Nanobody design against a Xanthomonadaceae phytoene/squalene synthase family protein

Target sequence: MKAAMNAPAAEDPPHQHPAQGQPAPGQPVQGQPVQEQALQDFAGKWRARWPEWSVAEVFVPRAQRGVAVAWAALQQELTDAAWGGTDALPGEAKLGWWMEELQGWRQGRRRHPLGLALQRQDAPWAALAASLPGLRDSRERPGDRGEAFDGLLPLAQACAAIDVSLFDPVPGQLPETAVPAIQSSLLEARLVLQGDAAVPLSVVARAMARPGEGAAVEWSRELLAQWPERFGATVPRRLWTALAHTRLQRGDAARPLSPWTALLAAWRGARN

Starting nanobody (numbered sequentially, not by an antibody scheme): EVQLVESGGGLVQAGGSLRLSCVASGIIFDDNYLAWYRQPPGNERDWVATIYGDEIIYADSVKGRFTVSRDNAKNTLYLQMNSLEPEDTATYYCWDGGWDIWGQGTLVTVSS

Modelled complex:
Amino acid sequence: MKAAMNAPAAEDPPHQHPAQGQPAPGQPVQGQPVQEQALQDFAGKWRARWPEWSVAEVFVPRAQRGVAVAWAALQQELTDAAWGGTDALPGEAKLGWWMEELQGWRQGRRRHPLGLALQRQDAPWAALAASLPGLRDSRERPGDRGEAFDGLLPLAQACAAIDVSLFDPVPGQLPETAVPAIQSSLLEARLVLQGDAAVPLSVVARAMARPGEGAAVEWSRELLAQWPERFGATVPRRLWTALAHTRLQRGDAARPLSPWTALLAAWRGARN
Amino acid sequence: EVQLVESGGGLVQAGGSLRLSCVASGIIFDDNYLAWYRQPPGNERDWVATIYGDEIIYADSVKGRFTVSRDNAKNTLYLQMNSLEPEDTATYYCWDGGWDIWGQGTLVTVSS
Repeated sequence: MKAAMNAPAAEDPPHQHPAQGQPAPGQPVQGQPVQEQALQDFAGKWRARWPEWSVAEVFVPRAQRGVAVAWAALQQELTDAAWGGTDALPGEAKLGWWMEELQGWRQGRRRHPLGLALQRQDAPWAALAASLPGLRDSRERPGDRGEAFDGLLPLAQACAAIDVSLFDPVPGQLPETAVPAIQSSLLEARLVLQGDAAVPLSVVARAMARPGEGAAVEWSRELLAQWPERFGATVPRRLWTALAHTRLQRGDAARPLSPWTALLAAWRGARN
Repeated sequence: EVQLVESGGGLVQAGGSLRLSCVASGIIFDDNYLAWYRQPPGNERDWVATIYGDEIIYADSVKGRFTVSRDNAKNTLYLQMNSLEPEDTATYYCWDGGWDIWGQGTLVTVSS
């Protein structure tokens, strides 16, 4: 069972601390080890979901690995909330909660254990929060390819800016492909979570006119055709995008890559 | 140690009522994101209800019959279940969404 049913049938995070209220004198000291263990448990949940990352991670500089997993786990929490589960309401509540959490990070408030790794990073978390209403609305099946991509544009832009802030690439401007690469990998993730429901209506219509080819297969082909040559501005992003691309090429995006295939994909992403 | 402990489950006849409790230890329920889920025998875990901020939202299958409340002084989340039906038979889980912590569950069996 995936932890990422949306409002996580499976499992999610701890921490309340000064930003939510002040401890009373004499409260038991819940120290750093409890908070750090909660972060590790959350990161472990993500790593268990994506076993191929253990292979790809060797290409991430050691100092960046913790932040890279925390950032990836946050993105999954958001996309699972938007696209997971059979009921929309718990996911909408979770996205609302994350909007408040991300806004609070600027103000020194933190409730989620991922904030132990992410809050103090100088990244545009408020821009991520601002993108969540569009992500929420994207749960509705898109009408065509353009709508599928455009609906995720604000989220992809925020993610691109956060990537740069976290992983310190060469100072300067984002490559033109950075946002499209994120859009492509987000749409692959959506296909994994929602299956046929992720496929735009126009693609479903074409697949019905041509018996023997599934709508999801046709949509996968279109995503691959639109996939940018550059997979992102930062190493962790390029690795993730390469894994997503390879899963989609295989034609079974829901199934994890073998260790060998993951290594080749990650190597391609690292050099990309 | 951070724990959520559910209680109040048991056997009840259709049409009856139960009140479930979820007591937190090691944390304070102060993140304004708490939920109840249930897992019917042999099935996936289903969402029941969520407290989010000052709002409480319910799954369609339980609206009007179930009520969520909390008692901050006791660090406890409640689920009042009325007009129970055999379809409500499940293990009920408390969840803190801010901490991503689940309780161990309490079984509710509704006989016809």

Every structure and outcome below is computed, and none has been measured in the lab.

1. Asp31Leu leaves predicted affinity about the same. In the starting design, this CDR1 residue makes backbone hydrogen bonds with the target's Trp97 and Arg111, whereas the leucine has no consistent contact. As the binder shifts, its Tyr33 gains a hydrogen bond to the target's Lys94 backbone, its Tyr52 loses one to the target's Glu100, and its Asp100 approaches the similarly charged target residue Glu77. These gains and losses may roughly cancel. The starting design remains the template.

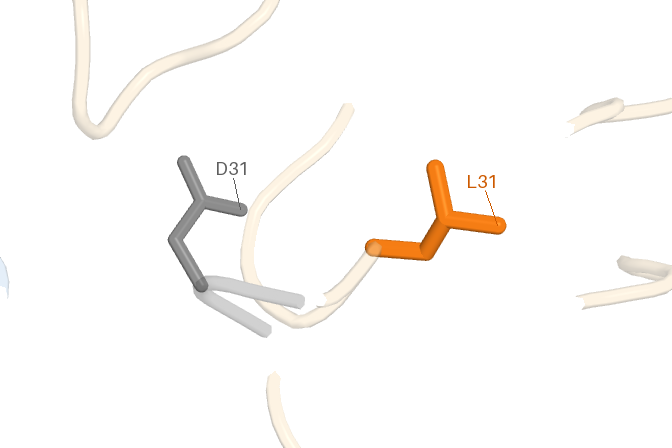
Asp31Leu with the old binder laid onto the new pose, the old side chain gray and the new one orange; target residues are blue in the close-ups, but none is near enough to draw here. The close-ups each come from a single predicted structure, whose polar contacts are dashed; only those that persist from model to model count as bonds in the text.

2. With Asp100Lys, predicted affinity decreases sharply. The CDR3 aspartate rests against the target's Pro13 and Phe42 and forms a salt bridge with its Lys45. Lysine reverses the charge, plausibly turning that attraction into repulsion. The mutant has no reliable pose from which to read new contacts, and Asp100 stays.

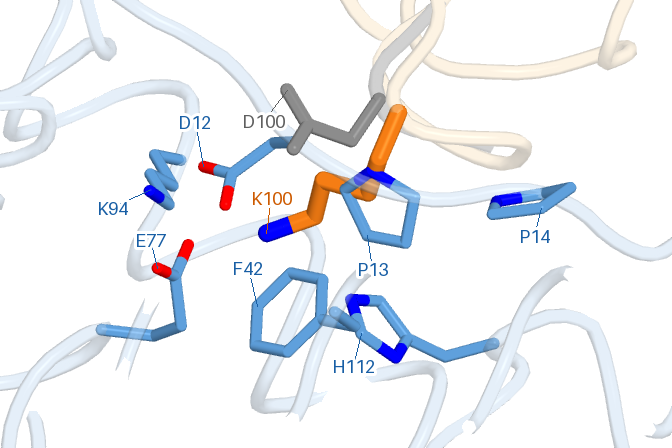
Asp100Lys laid onto the earlier design's pose, with target residues including Pro13, Phe42 and Glu77.

3. The Tyr52Phe mutant ranks lower than the template. This CDR2 tyrosine lies against Ala93, Gly96 and Trp97 in a target helix, and hydrogen bonds to the Gly96 backbone and to Glu100. Phenylalanine keeps the ring but lacks the hydroxyl, so the likely cost is lost polar contact, although the mutant's placement is too uncertain to confirm this. The template keeps Tyr52.

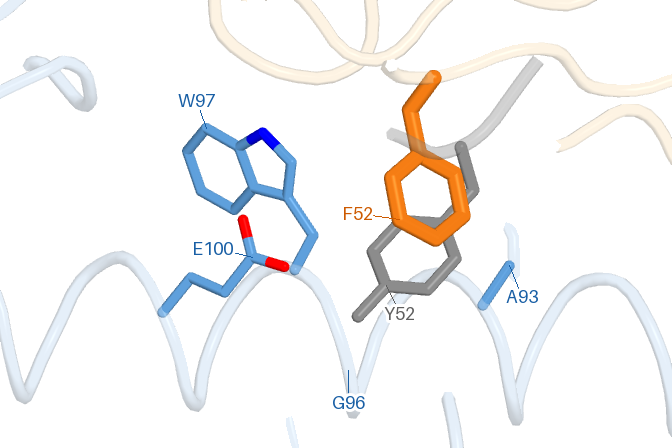
Tyr52Phe laid onto the earlier design's pose, with the target's Ala93, Gly96, Trp97 and Glu100.

4. Asp30Leu makes no real difference to the ranking. Neither side chain at this CDR1 position holds a stable contact with the target, which probably explains why exchanging a charge for a hydrophobic group matters so little. The pose moves, bringing the binder's Asp100 near the target's Glu77, and the edit is not carried forward.

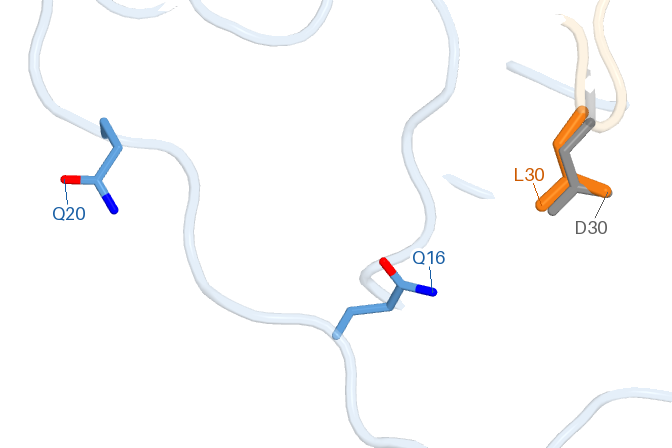
Asp30Leu with the target's Gln16 and Gln20.

5. Tyr33Phe increases predicted affinity by a large margin. The CDR1 tyrosine packs against the target's Lys94 and Trp97, and the phenylalanine keeps that contact while adding Ala93. Alanine, tryptophan and the hydrocarbon stem of lysine offer a largely nonpolar surface, where a hydroxyl with no hydrogen-bonding partner would be costly to bury. Removing it may let the ring settle better. The binder also repositions, so the benefit need not be wholly local, and it comes even though the binder's Asp100 now lies near the target's Glu77. This mutant becomes the template.

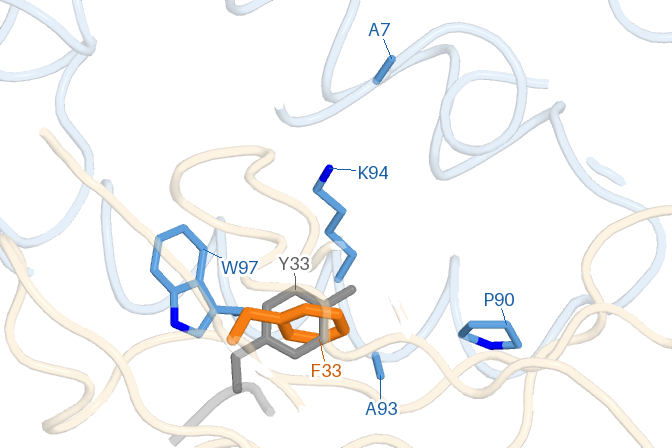
Tyr33Phe with target residues including Ala93, Lys94 and Trp97.

6. Phe33Val ranks about level with the new template. The smaller valine still touches the target's Ala93 and Trp97 but gives up Lys94. In the adjusted pose, the binder's Gly97 in CDR3 picks up a backbone hydrogen bond to that lysine, which may compensate. Taken with the tyrosine result, this suggests that nonpolar character matters more at position 33 than an aromatic ring. Phe33 stays.

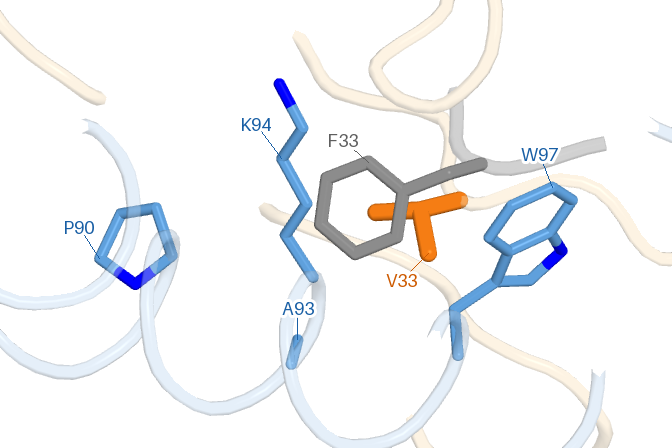
Phe33Val with the target's Pro90, Ala93, Lys94 and Trp97.

7. Predicted affinity decreases with Trp99Ile. This CDR3 tryptophan touched the target's Pro14 in the starting design, but in the current template it spans the target's helical residues Val34, Gln35, Ala38 and Pro113. The pose changes with isoleucine, which retains only Pro113. Hydrophobicity alone seems insufficient here, probably because a compact, branched side chain cannot cover the surface that a broad, flat indole does. The edit is dropped.

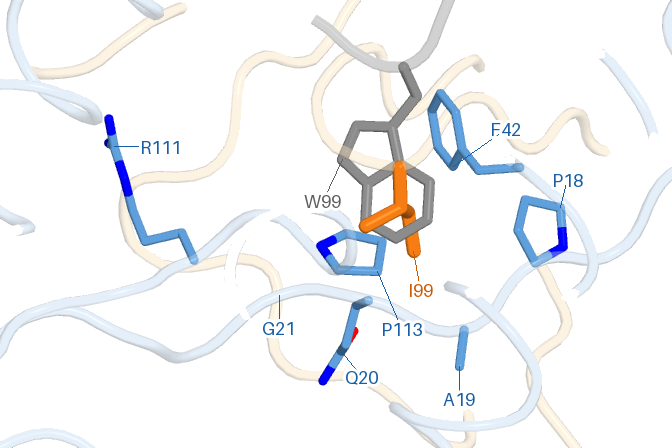
Trp99Ile with target residues including Phe42, Arg111 and Pro113.

8. The Asn32Tyr mutant ranks far lower. The CDR1 asparagine only grazes the target's Trp97 and Arg111, and the tyrosine, in a shifted pose, makes similarly faint contact with the target's Gln35, Arg111 and Pro113. These contacts do not explain so large a drop. The bulky ring might disturb the loop that presents the binder's neighboring Phe33, but that is conjecture. Asn32 is retained.

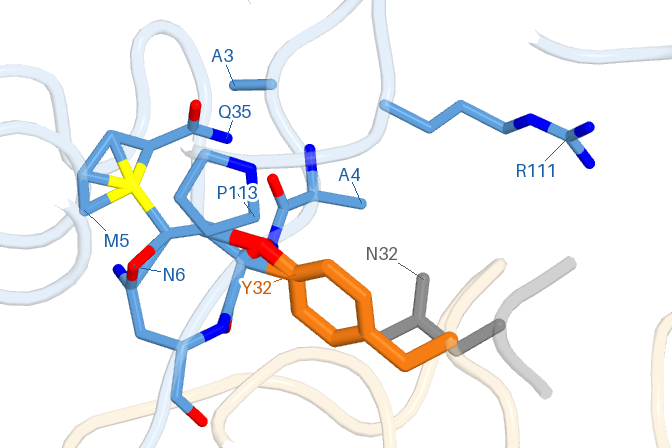
Asn32Tyr with target residues including Gln35, Arg111 and Pro113.

9. Asp100Ser brings a large decrease in predicted affinity. In this template, the aspartate touches the target's Phe42 and pairs with its Lys45, while sitting near its negatively charged Glu77. Neutral serine would relieve any repulsion from Glu77 but cannot form the salt bridge, and no dependable pose emerges. Since removing the charge is damaging even without reversing it, the attraction to Lys45 appears to outweigh the nearby like charge. The template is unchanged.

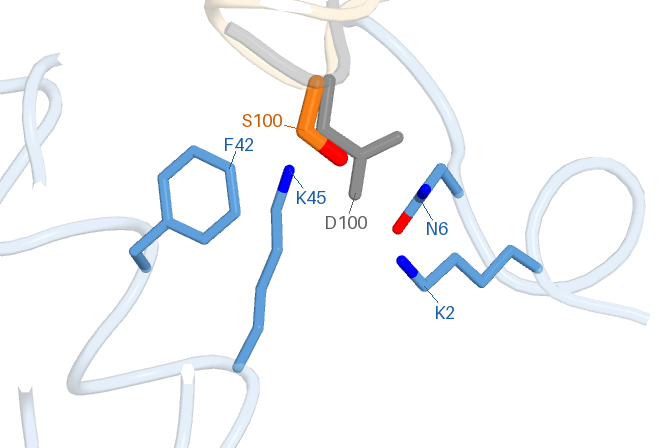
Asp100Ser laid onto the earlier design's pose, with target residues including Phe42 and Lys45.

10. Trp99Thr ranks far below the template. A small, polar side chain replaces the indole that covers the target's Val34, Gln35, Ala38 and Pro113, and the binder can no longer be placed with confidence. Threonine presumably offers too little reach and too little nonpolar surface for this patch. The tryptophan stays.

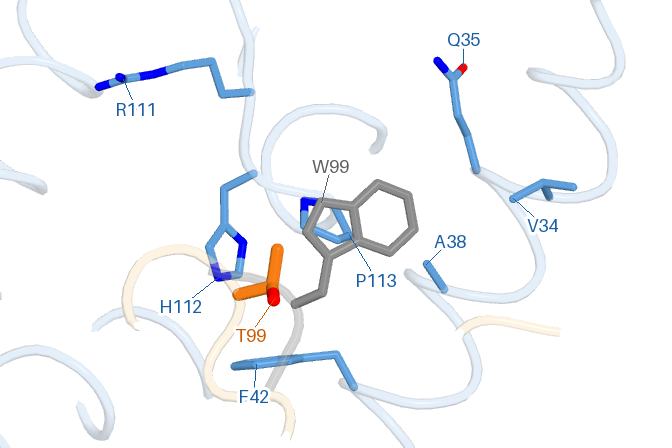
Trp99Thr with target residues including Val34, Gln35, Ala38 and Pro113.

11. For Trp99Val, predicted affinity also decreases steeply. The binder shifts, and valine holds on to the target's Pro113 while losing Val34, Gln35 and Ala38. Valine has much the same shape as threonine without the hydroxyl, so polarity is unlikely to be the main problem. Size fits the pattern better, as the somewhat larger isoleucine costs less than either. This edit is not kept.

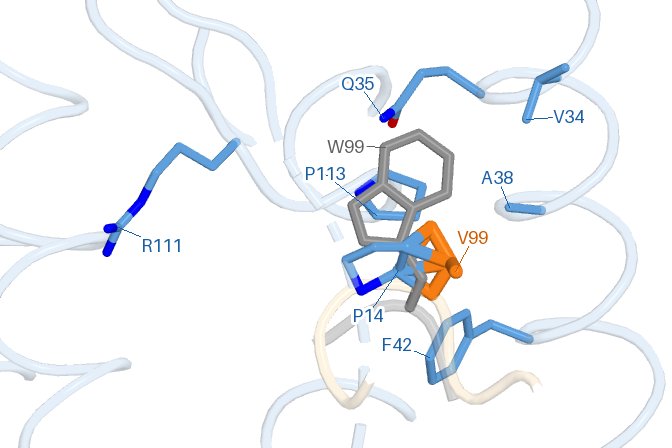
Trp99Val with target residues including Val34, Gln35, Ala38 and Pro113.

12. Gly98Thr ranks far higher than the template. The CDR3 glycine contributes only a backbone hydrogen bond to the target's His112. Threonine preserves that bond and adds packing against the target's Trp97 and His112, apparently filling space that glycine leaves empty. Its branched side chain may also make the loop less flexible. With the accompanying change in pose, the binder's Asp31 packs against the target's Arg111 and forms a salt bridge with it, so the gain may come from both loops. The template now carries Tyr33Phe/Gly98Thr.

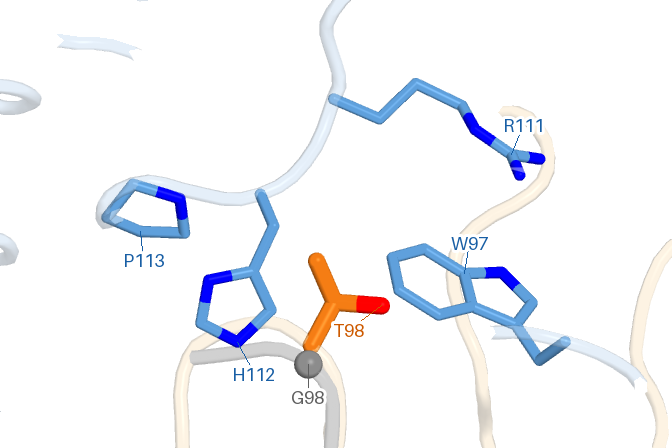
Gly98Thr with the target's Trp97, Arg111, His112 and Pro113.

13. Trp99Phe leaves predicted affinity essentially unchanged. The tryptophan now reaches the target's Gln30 as well as Val34, Gln35, Ala38 and Pro113, while phenylalanine, in an altered pose, keeps just Ala38 and Pro113. Unlike the branched replacements, it is a flat ring, and this may be enough to cover the most useful part of the patch. The comparison is imperfect because those replacements were made before Thr98 was present. Trp99 remains in the template.

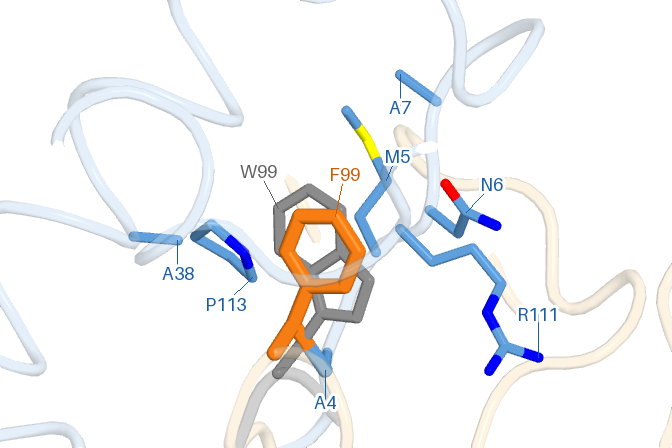
Trp99Phe with target residues including Ala38, Arg111 and Pro113.

14. Ile28Asp ranks neither clearly higher nor lower. This CDR1 isoleucine lies against Pro28 and Gln30 in a target loop and makes a backbone hydrogen bond to that glutamine. Aspartate instead hydrogen bonds to the target's His15, and the shift also separates the binder's Trp99 from the target's Gln30. Such different contacts giving a similar result suggest that this loop is not a major anchor. Ile28 stays.

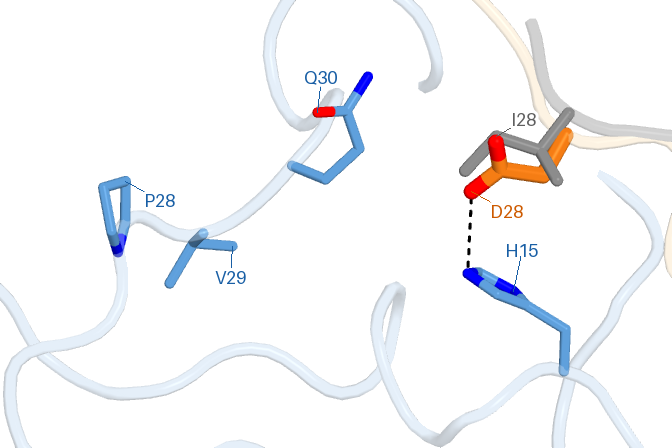
Ile28Asp with the target's His15, Pro28, Val29 and Gln30.

15. Asp100Trp causes a large decrease in predicted affinity. The tryptophan keeps the aspartate's contact with the target's Phe42 and also touches its Ala9, but the salt bridge to its Lys45 is gone. The pose moves too, costing the binder's Ile28 its backbone hydrogen bond to the target's Gln30 and the binder's Trp99 its packing there. Positive, small polar and large aromatic replacements all rank far lower, which points to the negative charge as the feature that counts. The edit is discarded.

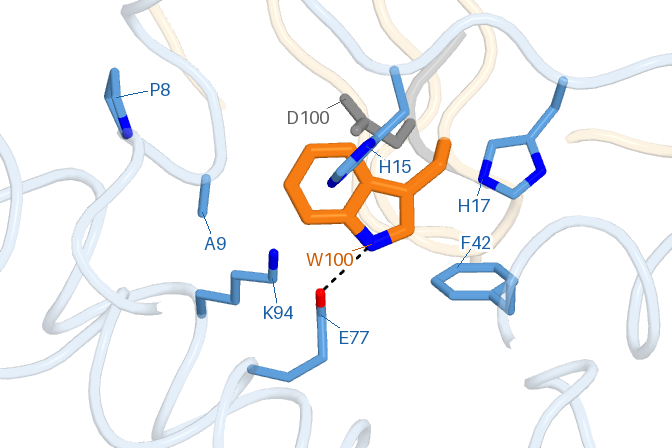
Asp100Trp with target residues including Ala9, Phe42 and Glu77.

The best design overall is Tyr33Phe/Gly98Thr, which ranks far higher than the starting nanobody and has a confidently predicted interface.

Final sequence: EVQLVESGGGLVQAGGSLRLSCVASGIIFDDNFLAWYRQPPGNERDWVATIYGDEIIYADSVKGRFTVSRDNAKNTLYLQMNSLEPEDTATYYCWDGTWDIWGQGTLVTVSS

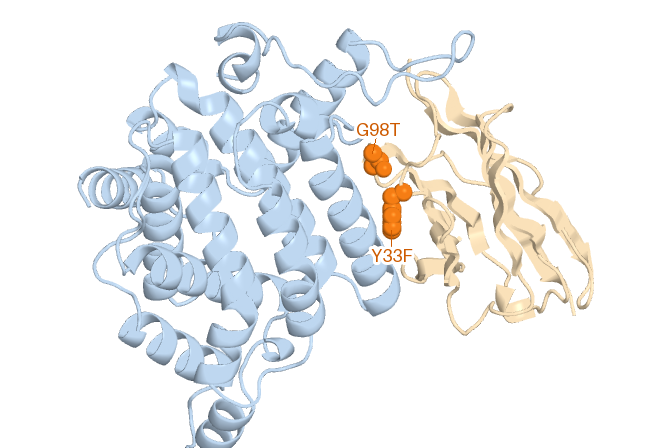
The whole final complex, with the target pale blue, the binder pale orange and the side chains that differ from the start as orange spheres.

For this target, the predictions favor a binder that covers the helical surface around the target's Ala93, Lys94 and Trp97. That calls for a nonpolar side chain at binder position 33, where phenylalanine and valine rank alike, with threonine preferred over glycine at 98 to pack against the target's Trp97 and His112. Tyrosine is favored over phenylalanine at binder position 52, though that test used the starting design and its hydrogen bonds are absent from the final model. The binder's Trp47 and Ile57 extend the interface to the target's Leu89, and its Trp95 and Gly97 meet the target's Lys94, but none of these was varied.

The predictions also favor an aromatic ring at binder position 99, against the target's Ala38 and Pro113, and aspartate at 100 to pair with the target's Lys45. Binder positions 28 and 30 tolerate the edits tried. So does 31, but only before its salt bridge to the target's Arg111 appears, so that aspartate is worth keeping. The things to avoid are tyrosine at binder positions 32 and 33, small or branched aliphatic side chains at 99, and loss of the negative charge at 100.